Interface substitutions in a minibinder against a helix-turn-helix DNA-binding protein

The target was a helix-turn-helix DNA-binding protein, or one domain of it. Its site ran along a largely nonpolar helix face, with basic residues at one end and acidic residues at the other.

Target sequence: MAGVRLKSHARIVITAVMEQEGWSQARVAANARCSKAFVGHLISGRRDSCTPELAARIARSLGVSPRVLFAASVSSDR

Starting minibinder, 69 residues: SSEEEEEEREFEEFLRDILERAASGGNPSAKRMLRRFKADPSGFSRGLTLADVKILVAIYRELARQQQQ

The two are predicted to dock like this:
Amino acid sequence: MAGVRLKSHARIVITAVMEQEGWSQARVAANARCSKAFVGHLISGRRDSCTPELAARIARSLGVSPRVLFAASVSSDR
Amino acid sequence: SSEEEEEEREFEEFLRDILERAASGGNPSAKRMLRRFKADPSGFSRGLTLADVKILVAIYRELARQQQQ
Repeated sequence: MAGVRLKSHARIVITAVMEQEGWSQARVAANARCSKAFVGHLISGRRDSCTPELAARIARSLGVSPRVLFAASVSSDR
Repeated sequence: SSEEEEEEREFEEFLRDILERAASGGNPSAKRMLRRFKADPSGFSRGLTLADVKILVAIYRELARQQQQ
């Protein structure tokens, strides 16, 4: 499926932003217009990909560029 | 894989860019981090602690705000 995936360092960046701001996963999800469960799965590593549109919303909710967190999805690790 | 190596290189280039810009502007944390980065760029990038990343995010956001003015 076409999409983007989290870069290897993205989870620590997400964690750092959330701690600096005092943001819960639910708050990030609300700002990005996705489910809290989805945010939790990205942070836990259960999921590493999504649509480019959702990735952009998540990155904006965190105040960083999408390219900081996400890369174009490739099939190298199927 | 080569994709992972490319991502690591891109991240290193990104870190260098933000650290050099902030250090040039006088940010003492950026100057210290730039010295650590230059000594071992891949080691710095792979060994980032949560505390380091919080400083880097603050630097990144400050640079982004300056760009918007």

The binder's first helix lay against target R5, K7, H9 and V68. Its fourth helix ran from target I12 to E21 and reached the stretch from L62 to V68. All structures and binding outcomes here came from computation rather than experiment. Each trial was compared with the parent sequence, meaning the best design up to that point, and all substitutions were in the binder.

1. The first trial combined F11->N, S45->H and R61->S. F11 had rested on target H9, S45 had no steady partner, and R61 had formed a salt bridge with target E21 and a hydrogen bond to the target L62 backbone. In this variant, predicted recognition of the target was far poorer than in the parent sequence. No reliable binding arrangement emerged. Losing the ring, the charge or both was probably responsible.

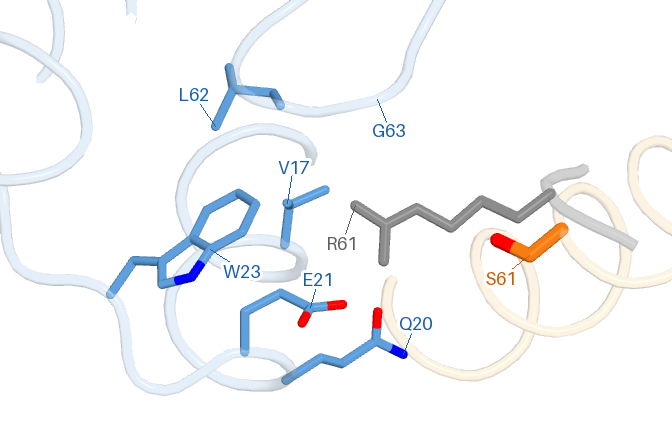
R61->S is overlaid on the parent's pose near target E21 and L62, with the old side chain gray, the new one orange and target residues blue. Only one of the repeated predictions is pictured each time, with dashes for its possible hydrogen bonds; the text follows the consensus of the predictions, so the two can differ.

2. K54->F replaced a fourth-helix lysine that had lain against target A16, E19 and Q20, pairing its charge with E19. The computed verdict was strongly detrimental. The variant could not be placed with confidence, suggesting that a bulky nonpolar ring was no substitute for the salt bridge.

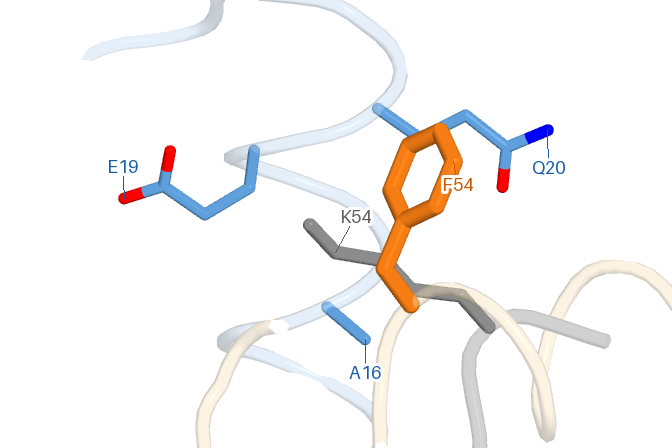
K54->F is shown with target A16, E19 and Q20.

3. E10->D, F11->W and F14->L altered the first helix, where E10 had paired with target K7, F11 had touched target H9, and F14 had touched target V68. The variant was predicted to bind more strongly and became the parent sequence. W11 hydrogen-bonded to target H9 and also reached V13, L14 kept the V68 contact, and binder E8 gained a hydrogen bond to H9. The K7 salt bridge and binder R61's bond to target L62 were lost. Tryptophan's larger ring and NH donor plausibly helped, although no substitution was isolated.

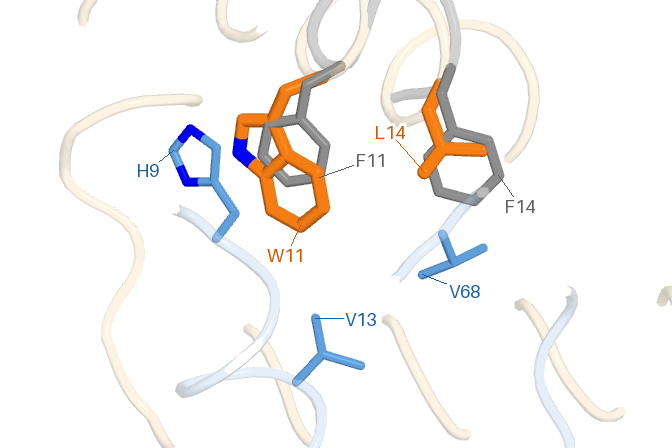
F11->W and F14->L are shown with target H9, V13 and V68.

4. E8->T and W11->H changed both residues that hydrogen-bonded to target H9. Modelled binding was greatly diminished, and no dependable complex formed. The smaller side chains may have been unable to hold target H9 while also reaching V13.

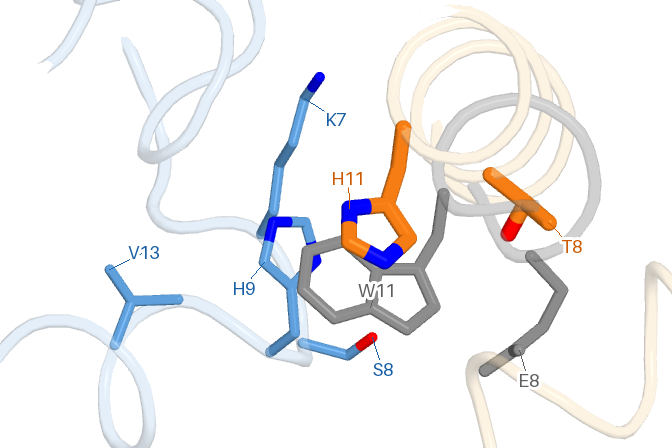
W11->H and E8->T are shown with target K7, S8, H9 and V13.

5. R61->A removed the side chain paired with target E21. Predicted recognition was far poorer than in the parent sequence, with no well-defined placement. This single substitution pointed to a need for positive charge here, which could also account for trial 1.

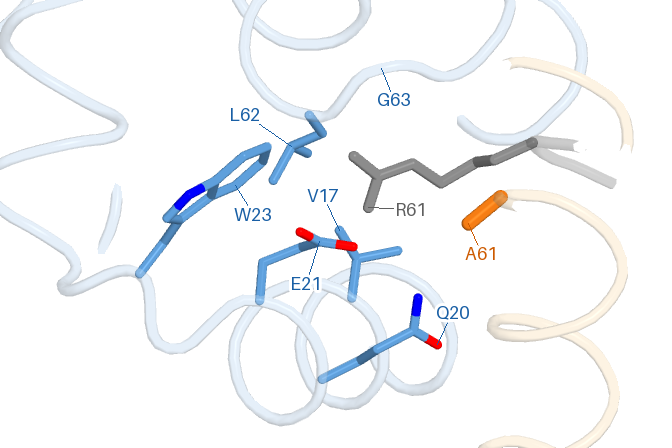
R61->A is shown with target Q20, E21 and L62.

6. E3->P and R61->K replaced a glutamate that had grazed target R5 and the arginine paired with target E21. The predicted effect was beneficial, and both were carried forward. P3 made no steady contact. K61 kept the salt bridge, restored the hydrogen bond to the target L62 backbone and touched G63. Lysine may have fitted this loop better, though a contribution from proline could not be excluded.

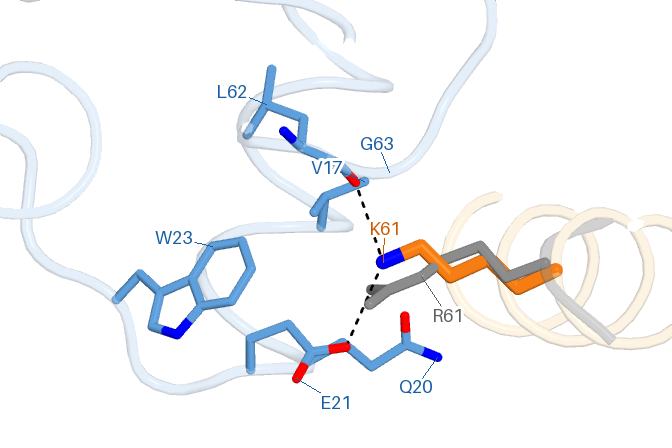
R61->K is shown with target E21, L62 and G63.

7. E8->K and A58->I changed a hydrogen-bond partner of target H9 and an alanine in marginal contact with target Q20. The variant was expected to bind about as strongly as the parent sequence, which was retained. K8 lost hold of H9 and I58 remained peripheral, so binder E8's hydrogen bond appeared dispensable.

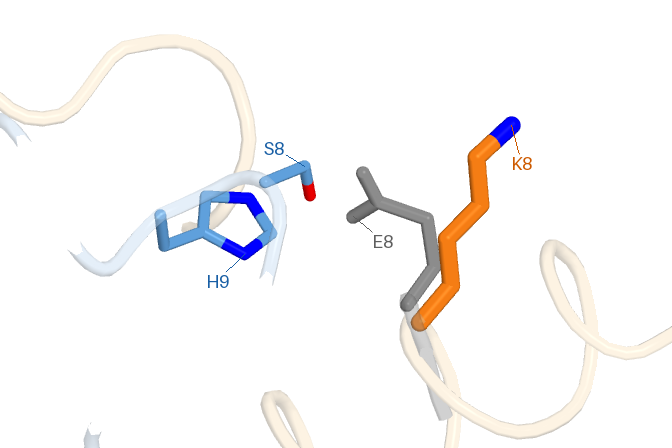
E8->K is shown with target S8 and H9.

8. Y60->F removed the hydroxyl from a tyrosine that had rested on target V64 and V68 and hydrogen-bonded to the S65 backbone. Predicted binding was sharply diminished. F60 kept both valine contacts and added target V13, but the hydrogen bond was gone, and binder E7 no longer touched target K7. The hydroxyl probably anchored the ring in a way that nonpolar contact alone could not.

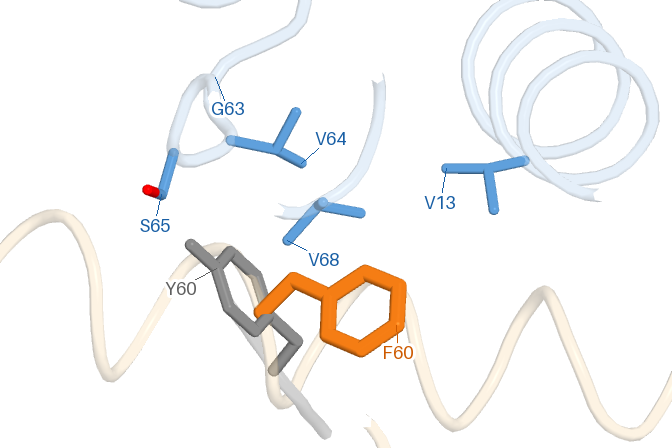
Y60->F is shown with target V13, V64, S65 and V68.

9. E7->R and L14->E came next. In the parent sequence, E7 lay against target K7 and hydrogen-bonded to the S8 backbone, while L14 covered target V68. Computed recognition was far poorer, and the binder's position became uncertain. Arginine near target R5 and K7 may have been repelled, and glutamate would be poorly suited to covering a valine.

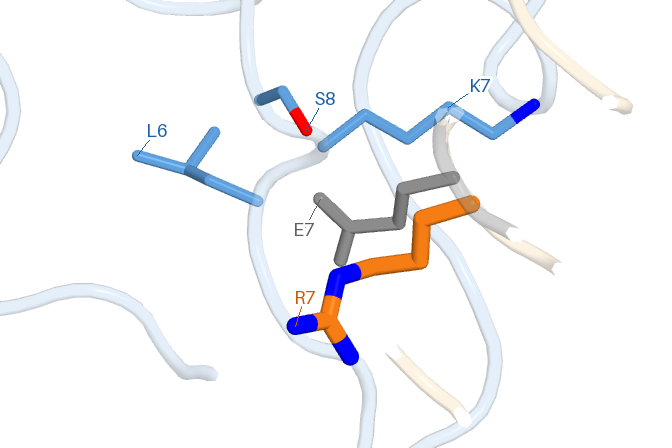
E7->R is shown with target L6, K7 and S8.

10. W11->S and V57->T replaced the ring on target H9 and V13 and the valine on target V17. The pair was predicted to be highly detrimental, leaving no reliable complex. Serine removed the ring, while threonine introduced a hydroxyl at a nonpolar contact; either could have caused the loss.

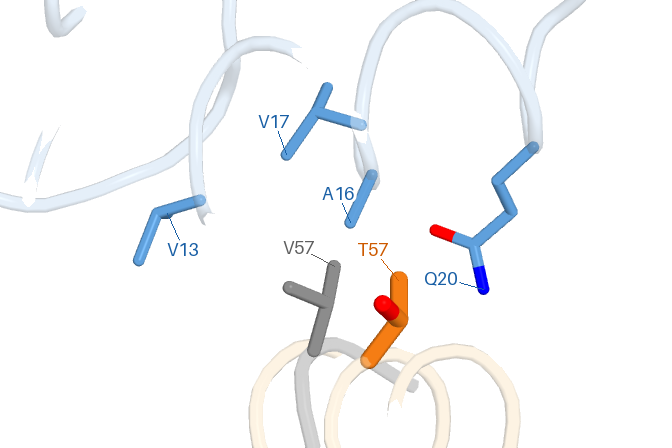
V57->T is overlaid on the parent's pose near target V13, A16 and V17.

11. A58->Y and K61->E changed the alanine bordering target Q20 and the lysine engaging target E21, L62 and G63. The variant was modelled to bind far less strongly than the parent sequence and had no clear placement. Repulsion between binder E61 and target E21 was a likely cause, with tyrosine's effect unresolved.

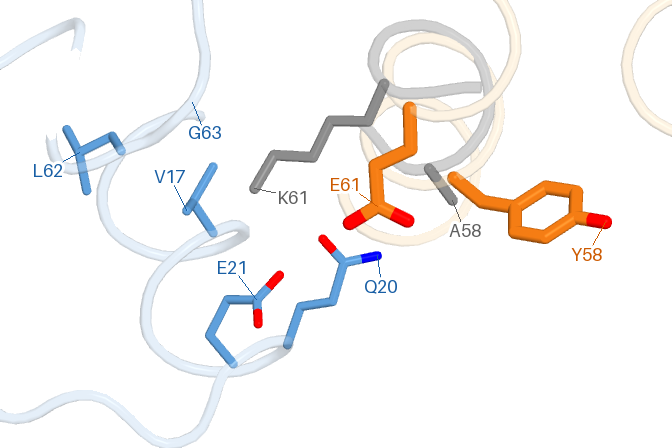
K61->E and A58->Y are overlaid on the parent's pose near target Q20 and E21.

12. S45->Y enlarged a third-helix residue that had only brushed target H9. Predicted binding was diminished. Y45 lay against H9 and made a backbone hydrogen bond to it, binder L48 also reached H9, and binder W11 touched target K7. However, binder E8 and W11 both lost their hydrogen bonds to H9, suggesting that tyrosine had displaced a better arrangement.

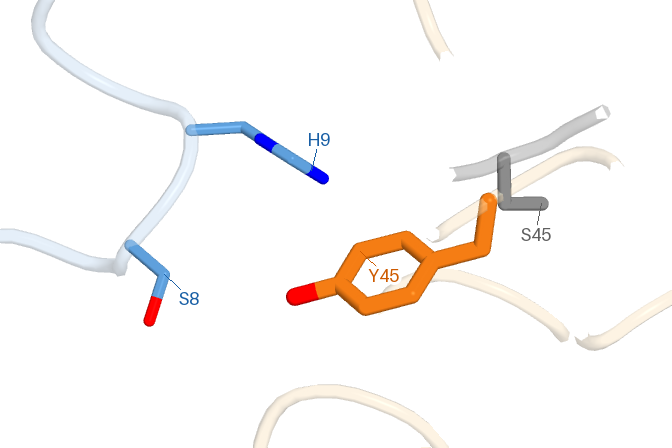
S45->Y is shown with target S8 and H9.

13. L14->I, S45->M and K54->L altered the contact with target V68, the light touch on target H9 and the salt bridge with target E19, respectively. Predicted recognition was far poorer. I14 shifted to target R67, M45 met H9, and L54 rested on target A16 and Q20. Binder D10 and E13 gained salt bridges with target K7 and R67. As in trial 2, losing the E19 pairing was a plausible cause, though it was not isolated here.

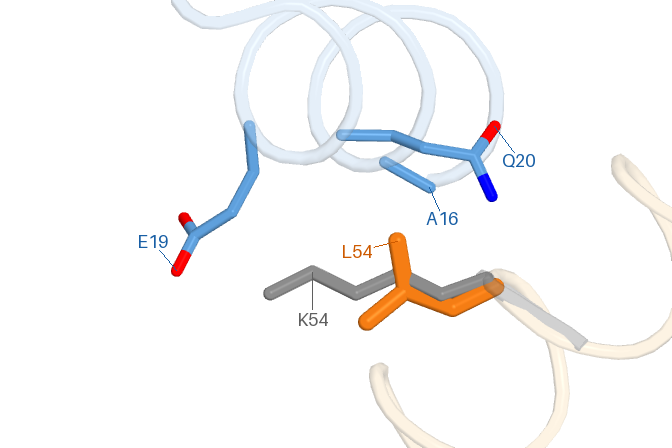
K54->L is shown with target A16, E19 and Q20.

14. E8->L, W11->R and V57->S replaced both hydrogen-bond partners of target H9 and the valine on target V17. The computed verdict was severely detrimental, and no trustworthy arrangement emerged. Arginine and serine were probably poor matches for nonpolar target V13 and V17.

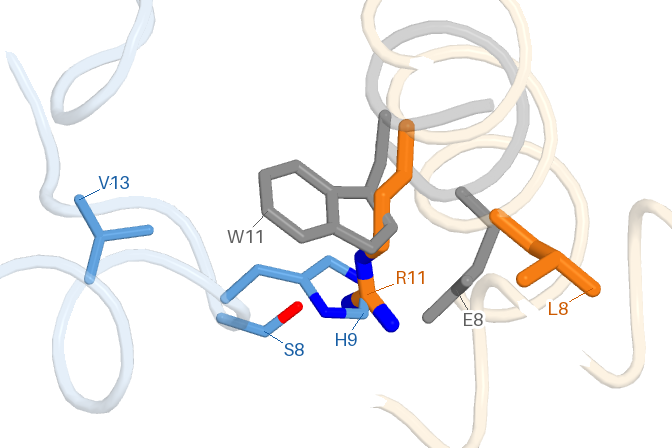
W11->R and E8->L are overlaid on the parent's pose near target H9 and V13.

15. K61->E alone reversed the charge facing target E21 and the L62 backbone. The variant was predicted to bind far less strongly and could not be positioned reliably. Lysine and arginine had both paired with E21, whereas alanine and glutamate could not, supporting a need for positive charge.

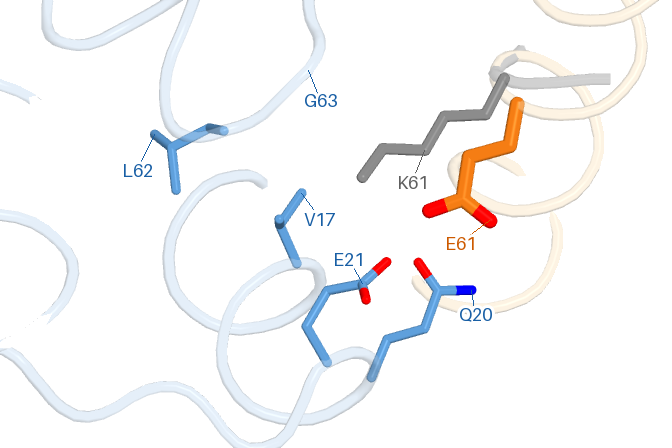
K61->E is overlaid on the parent's pose near target E21, L62 and G63.

16. S45->A, L50->M and V53->A were combined. S45 had skimmed target H9, L50 had covered target T15 and A16, and V53 had sat among target I12, V13 and A16. Modelled binding was diminished. A45 remained marginal and M50 added target I12, but A53 kept only I12. Alanine probably left this nonpolar patch underfilled.

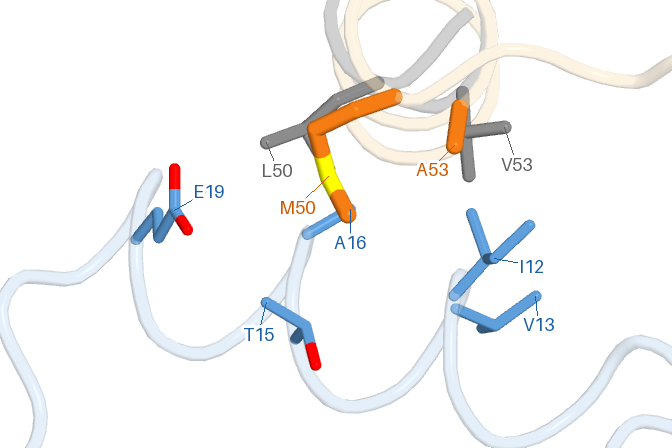
L50->M and V53->A are shown with target I12, V13, T15 and A16.

17. W11->H and T49->D changed the ring on target H9 and V13 and a loop residue just reaching target I12. Predicted recognition was far poorer, without a credible complex. Every replacement of W11 had accompanied a large loss, which suggested that it mattered, although none was made alone.

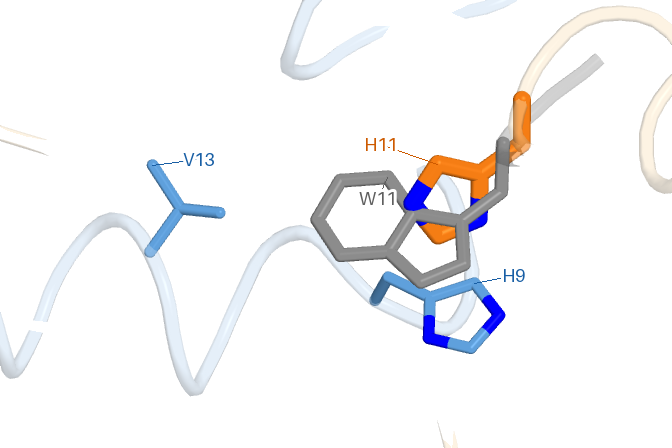
W11->H is overlaid on the parent's pose near target H9 and V13.

18. E7->D shortened the acidic side chain that had touched target K7 and hydrogen-bonded to the S8 backbone. The computed verdict was beneficial, and the variant became the parent sequence. D7 kept those contacts and added a salt bridge with target R5 and a further hydrogen bond to S8. Binder D10 also paired with target K7. The shorter side chain apparently placed its carboxylate better against this basic segment.

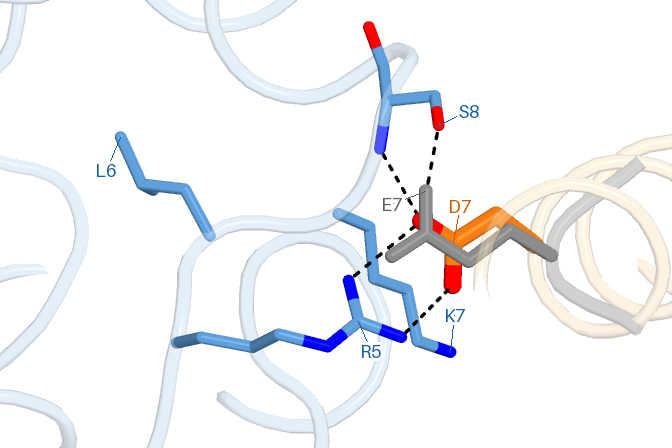
E7->D is shown with target R5, L6, K7 and S8.

19. E4->F, E8->D and V53->I changed a residue grazing target S8, a partner of target H9, and the valine on target I12, V13 and A16. The variant was expected to bind less strongly than the parent sequence. F4 stayed peripheral, D8 kept the hydrogen bond but no longer lay against H9, I53 kept the valine's partners, and binder L50 reached target I12. These small differences did not clearly explain the decline.

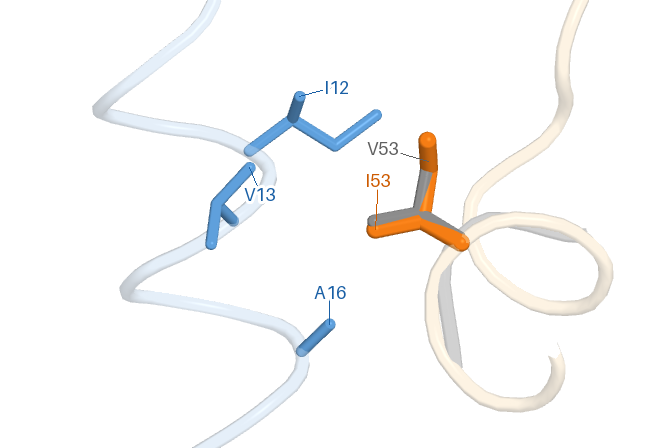
V53->I is shown with target I12, V13 and A16.

The best design came from trial 18 and carried E3->P, E7->D, E10->D, F11->W, F14->L and R61->K. Its interface was modelled with confidence, and its predicted binding was far better than that of the starting design.

Final sequence: SSPEEEDERDWEELLRDILERAASGGNPSAKRMLRRFKADPSGFSRGLTLADVKILVAIYKELARQQQQ

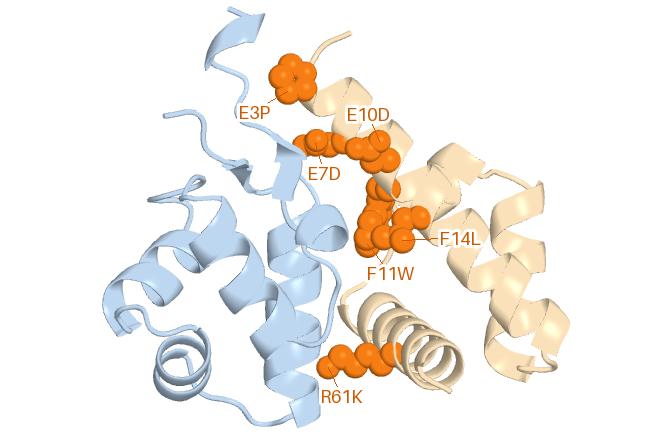
The final complex is shown with the target pale blue, the binder pale orange and side chains that differ from the start as orange spheres.

Overall, the predictions favored a nonpolar center flanked by complementary charges. On the binder's first helix, they favored aspartate at 7 against target R5 and S8, and tryptophan at 11 against target H9 and V13. These were accompanied by aspartate at 10 facing target K7 and leucine at 14 on target V68. On the fourth helix, they favored aliphatic residues at 50, 53 and 57 over the target helix, lysines at 54 and 61 opposite target E19 and E21, and tyrosine at 60 with its hydroxyl on the target S65 backbone.

The clearest changes to avoid were removing the positive charge at binder position 54 or 61, removing the hydroxyl at 60, and placing tyrosine at 45. Combined substitutions also argued, less directly, against replacing binder W11, shrinking V53 or making V57 polar.